Biochemist: We have a nanobody and its target, a bacterial TNT domain-containing protein.

The target sequence is: MKLPVGTLVDRYGYPGGTFVSPVGTPYPMRALPPGSNQKPYTIYKVLKPIDNVAASKIMPWFGEIGLGIQYELPKSVKSYIEAEHLEEVKIGNVKN

The starting design is: QVQLVESGGGLVQAGGSLRLSCAASGITFSNSGMAWYRQDPGKQRALVARIDDKGITDYDDSVKGRFTISRDNAKNTVHLQMNSLKPEDTAVYYCNALDYDDIDQYWGQGTQVTVSS

How does the nanobody sit on the target?

Structural biologist: Mostly through CDR3. Numbering sequentially along each chain, the backbone of binder D101 hydrogen-bonds to target K39, and those of D102 and I103 to target R11. Binder L98 and Y100 rest against target P33 and F62, while binder D104 and Q105 cover target G17 to F19. From CDR2, R50 and D52 meet target W61. In the framework, L47 touches target M59 and W107 hydrogen-bonds to target E72. All structures here are predicted, and the binding outcomes are computed from them rather than measured.

Biochemist: Each trial is compared with the working design, the best so far. What does Y100→H do?

Structural biologist: Predicted affinity falls sharply. The tyrosine lies against P33 and F62 in two target loops, and with histidine the nanobody cannot be placed reliably. A smaller, more polar ring probably suits those nonpolar partners less well.

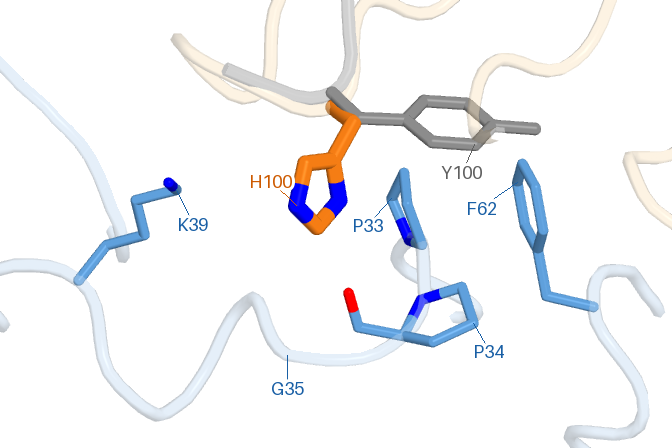
Y100→H near target P33, K39 and F62, with the old side chain gray, the new one orange and target residues blue. Dashes in these pictures mark polar contacts in a single prediction; some don't hold up in repeat predictions, and the text doesn't count them.

Biochemist: What about D102→G, also in CDR3?

Structural biologist: It is disfavored by the calculation, and its binding geometry is uncertain. Binder D102 bonds to target R11 through its backbone, which glycine also has, so that contact alone doesn't explain the result. Glycine may make the loop too flexible to hold the bond in position.

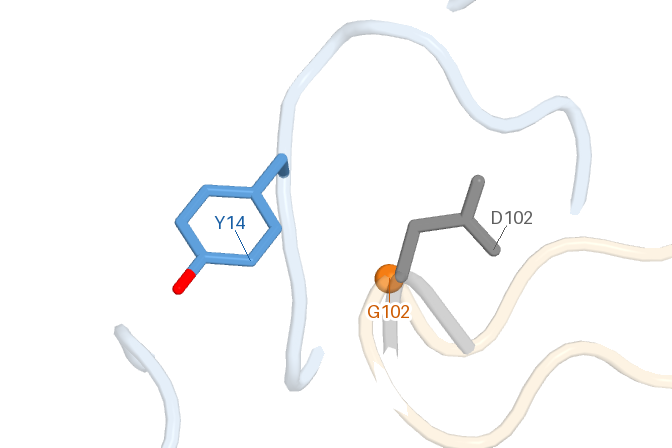
D102→G beside target Y14.

Biochemist: And Q105→M, farther along that loop?

Structural biologist: That swap is expected to reduce affinity greatly. The glutamine leans on F19 in a target strand, whereas the methionine variant has no dependable placement. Methionine is similar in length and usually suits aromatic neighbors, so the result suggests that the polar amide matters.

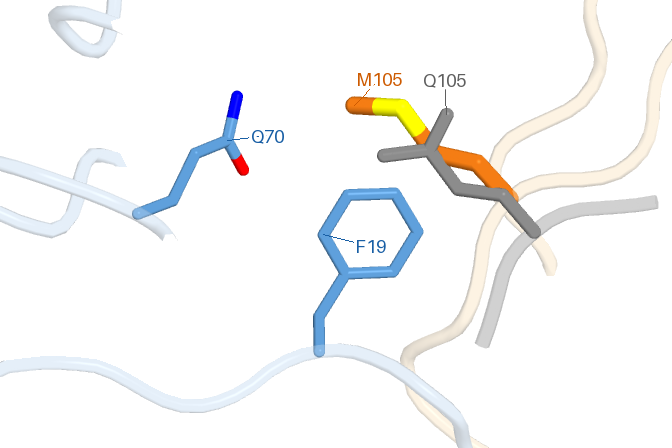
Q105→M with target F19 and Q70.

Biochemist: How does D52→R + I103→Y fare?

Structural biologist: It underperforms badly in silico, leaving no trustworthy new contacts. Binder D52 touches target W61, and binder I103 nestles among target Y12, S36 and K39. Tyrosine could crowd that space, or the charge reversal in CDR2 could be unwelcome. This trial cannot separate the two.

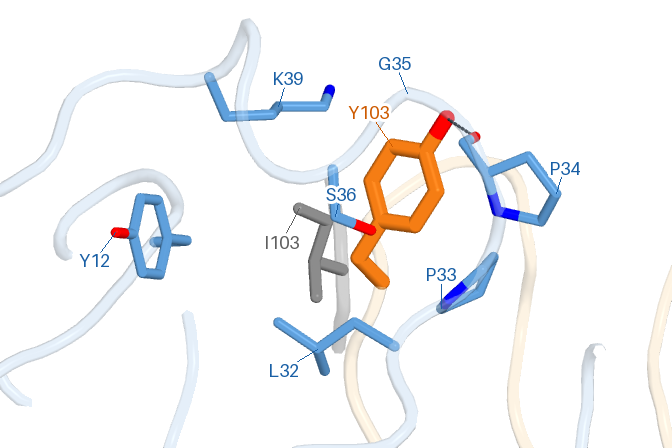
I103→Y among target Y12, L32, S36 and K39.

Biochemist: What happens with S32→A + Q105→D?

Structural biologist: The pair is strongly disfavored by the calculation, and the complex is poorly defined. Binder S32, in CDR1, has no consistent contact, while binder Q105 lies on target F19. A shorter, charged aspartate beside that ring is a plausible cause, though an indirect effect of the alanine remains possible.

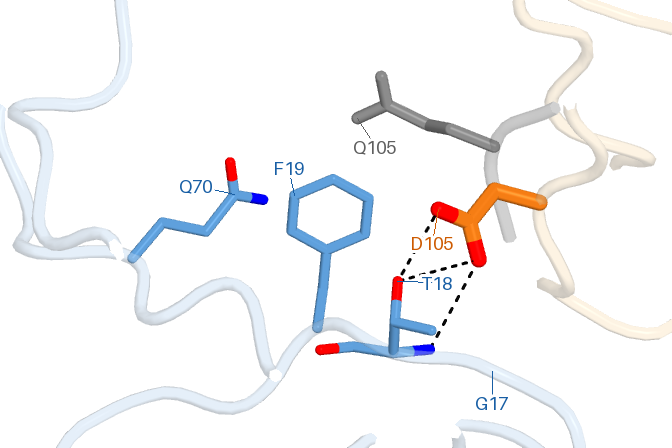
Q105→D near target T18, F19 and Q70.

Biochemist: And two CDR3 swaps together, Y100→I + D104→A?

Structural biologist: Predicted affinity falls steeply. Isoleucine removes the ring facing target P33 and F62. Alanine removes the carboxylate of binder D104, a residue that sits against target G17 and hydrogen-bonds to both the backbone and side chain of target T18. Either loss could matter, and the new arrangement is too uncertain to interpret.

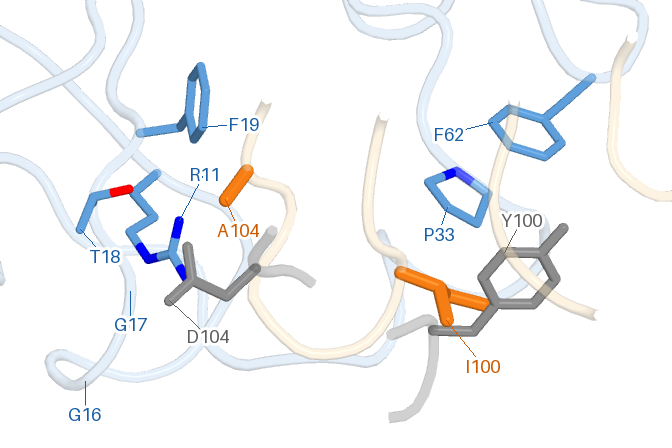
Y100→I + D104→A with target G17, T18, P33 and F62.

Biochemist: What does R50→E do in CDR2?

Structural biologist: It is expected to reduce affinity substantially, and no reliable binding mode emerges. The arginine hydrogen-bonds to the backbone of target P60 and lies along target W61. Glutamate cannot donate a hydrogen bond to a carbonyl, and its negative charge is a poorer match for an aromatic face, which likely explains the loss.

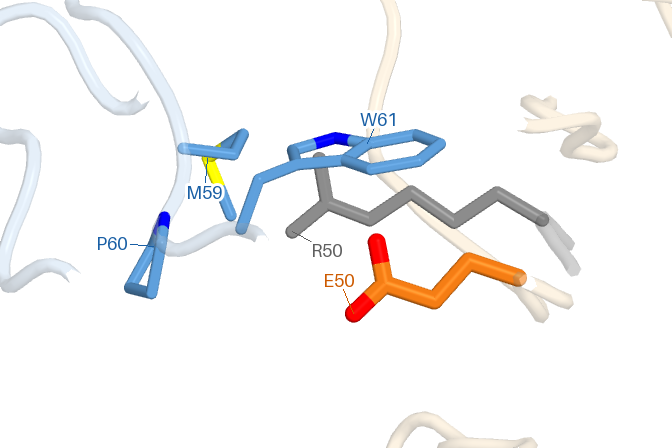
R50→E beside target M59, P60 and W61.

Biochemist: How about D58→N + D104→N?

Structural biologist: Predicted affinity rises, and both swaps enter the working design. In CDR2, position 58 goes from grazing target M59 to grazing target W61. Binder N104 keeps the aspartate's contact with target G17 and its hydrogen bonds to T18. Each swap removes a negative charge while preserving shape, which may make it easier to shed water on binding, but neither can be credited alone.

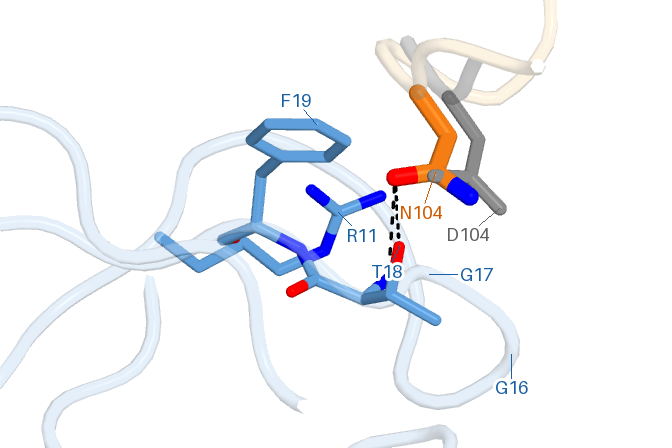
D104→N with target R11, G17, T18 and F19.

Biochemist: On that background, what does I103→D do?

Structural biologist: It underperforms by a wide margin in silico. In the working design, the isoleucine is surrounded by target Y12, G13, L32, S36 and K39, while the aspartate variant cannot be positioned with confidence. Burying a charge in place of a hydrocarbon is probably costly, even with a lysine nearby.

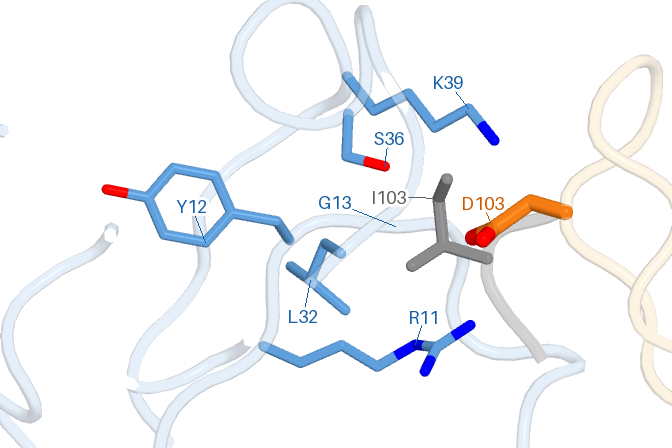
I103→D among target Y12, G13, L32, S36 and K39.

Biochemist: And D52→K, back in CDR2?

Structural biologist: The calculation disfavors it heavily and leaves its placement unresolved. Binder D52 now only brushes target W61 and F62, so direct contacts hardly account for so large a loss. Together with the earlier pair containing arginine, it hints that a long, positive side chain fits poorly here.

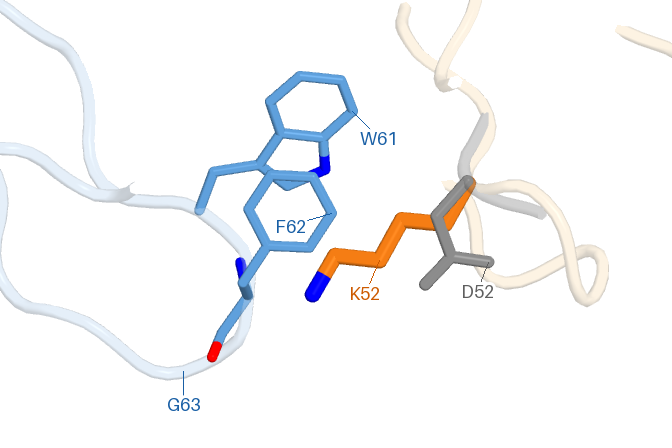
D52→K laid onto the earlier design's pose, near target W61, F62 and G63.

Biochemist: What comes of L98→V in CDR3?

Structural biologist: It is expected to enhance affinity, so the working design takes it. The leucine touches target P33, W61 and F62, and valine keeps P33 and W61 while giving up F62. A lost contact doesn't explain a gain, but perhaps the compact, beta-branched side chain steadies the loop or lets its neighbors settle.

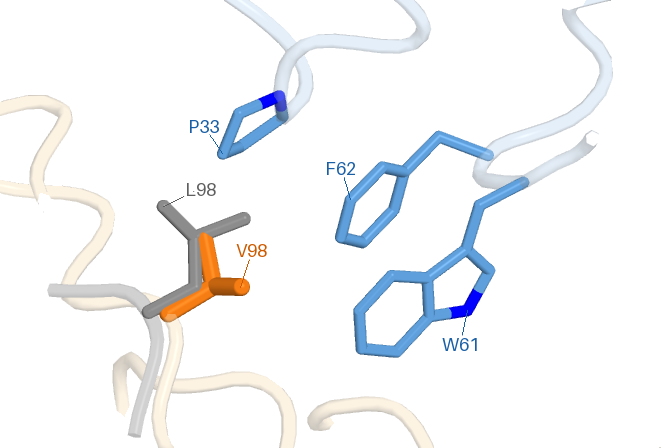
L98→V against target P33, W61 and F62.

Biochemist: How does Q105→L compare?

Structural biologist: Predicted affinity falls a long way, with no dependable picture of the new interface. In the working design, binder Q105 both rests on target F19 and hydrogen-bonds to target Q70. Leucine could offer the ring a nonpolar surface but, like methionine, cannot replace the amide's bonding.

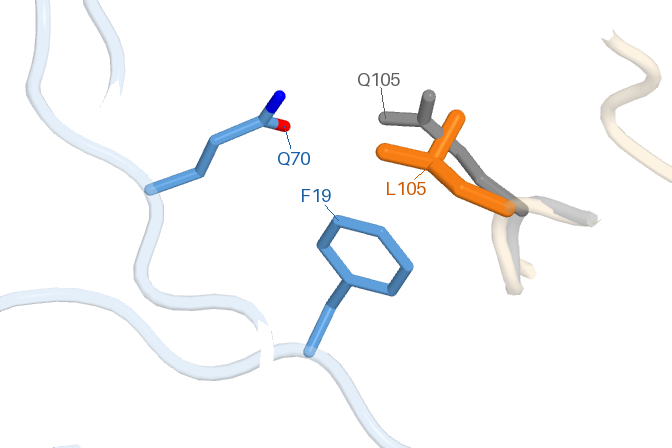
Q105→L laid onto the earlier design's pose, beside target F19 and Q70.

Biochemist: What about I103→V?

Structural biologist: It outperforms the working design in silico and is carried forward. Valine retains the backbone bond to target R11 and the same neighbors, target Y12, G13, L32, S36 and K39. The contacts therefore don't reveal the reason, though a branched hydrocarbon one carbon smaller may fit more comfortably.

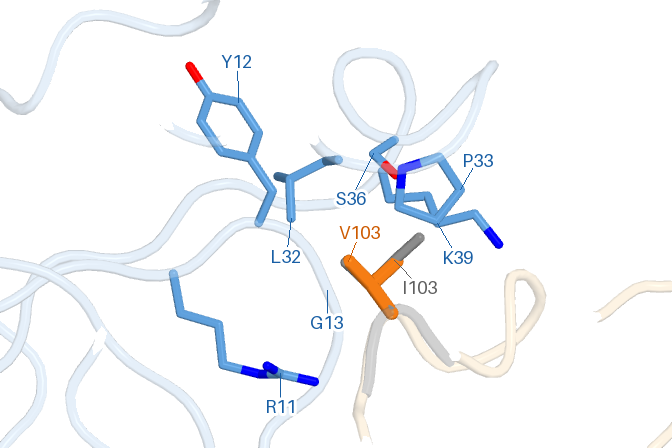
I103→V among target R11, Y12, L32, S36 and K39.

Biochemist: And N31→L + D53→E, in CDR1 and CDR2?

Structural biologist: The pair is strongly disfavored by the calculation. Neither original residue touches the target consistently. Afterward, binder L31 skims target P33, binder E53 meets target P34, and binder D52 and V98 gain contact with target F62. However, binder Y100 loses its hold on both P33 and F62. The added contacts apparently don't compensate, and either swap could be responsible.

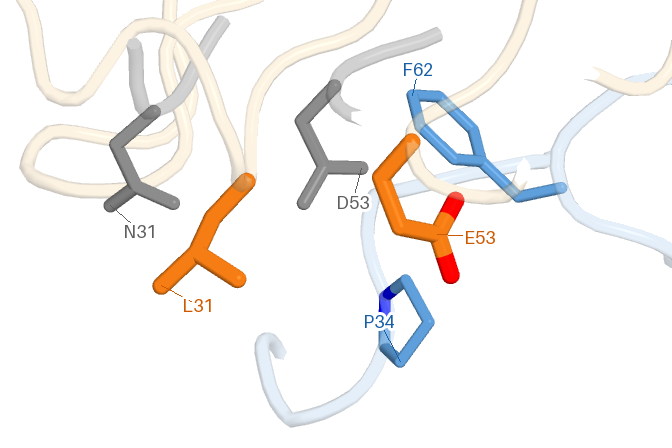
N31→L + D53→E with target P34 and F62.

Biochemist: What does Y100→W give?

Structural biologist: A large fall in predicted affinity. The tyrosine still lies against target P33 and F62, and the tryptophan variant has no well-defined fit. Since histidine also fares poorly, an aromatic ring alone seems insufficient, and tyrosine's particular size and shape may be what suits this spot.

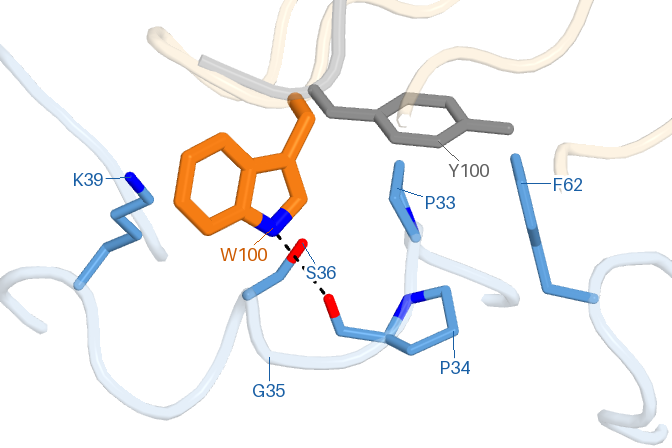
Y100→W near target P33, P34, K39 and F62.

Biochemist: And Q105→L again, now with V103 in place?

Structural biologist: It again underperforms severely in silico, and its placement stays uncertain. The glutamine has the same partners, target F19 and Q70, so trimming binder position 103 does not appear to relieve the need for the amide.

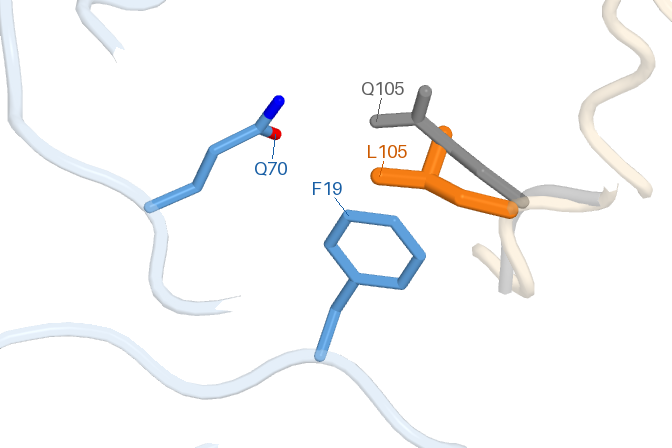
Q105→L laid onto the earlier design's pose, with target F19 and Q70.

Biochemist: Which design comes out best overall?

Structural biologist: The one carrying D58→N + L98→V + I103→V + D104→N. Its predicted affinity is far above that of the start, although the modelled interface is only moderately confident.

Its sequence is: QVQLVESGGGLVQAGGSLRLSCAASGITFSNSGMAWYRQDPGKQRALVARIDDKGITNYDDSVKGRFTISRDNAKNTVHLQMNSLKPEDTAVYYCNAVDYDDVNQYWGQGTQVTVSS

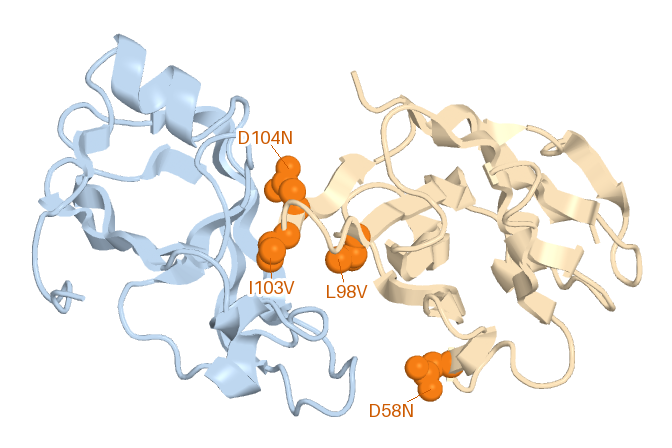
The whole final complex, with the target pale blue, the binder pale orange and side chains that differ from the start as orange spheres.

Biochemist: So what does this target want from a binder?

Structural biologist: The predictions favor a CDR3 whose backbone at 101 to 103 hydrogen-bonds to target K39 and R11, with compact nonpolar side chains nearby. That means valine at 98 against target P33 and W61, and valine at 103 among target Y12, L32 and their neighbors. Tyrosine is preferred at 100, covering target P33 and F62.

Amides suit the adjoining patch. Binder N104, favored together with N58, bonds to target T18 and the backbone of F19, while binder Q105 rests on F19 and bonds to target Q70. Outside CDR3, R50 holds target P60 and W61, and binder W107, never varied, bonds to target E72.

The predictions argue against negative charge at binder 50 or 103, lysine at 52, glycine at 102, other rings at 100 and nonpolar replacements at 105. They also caution against gaining contacts at the edge of the site at the expense of those made by Y100.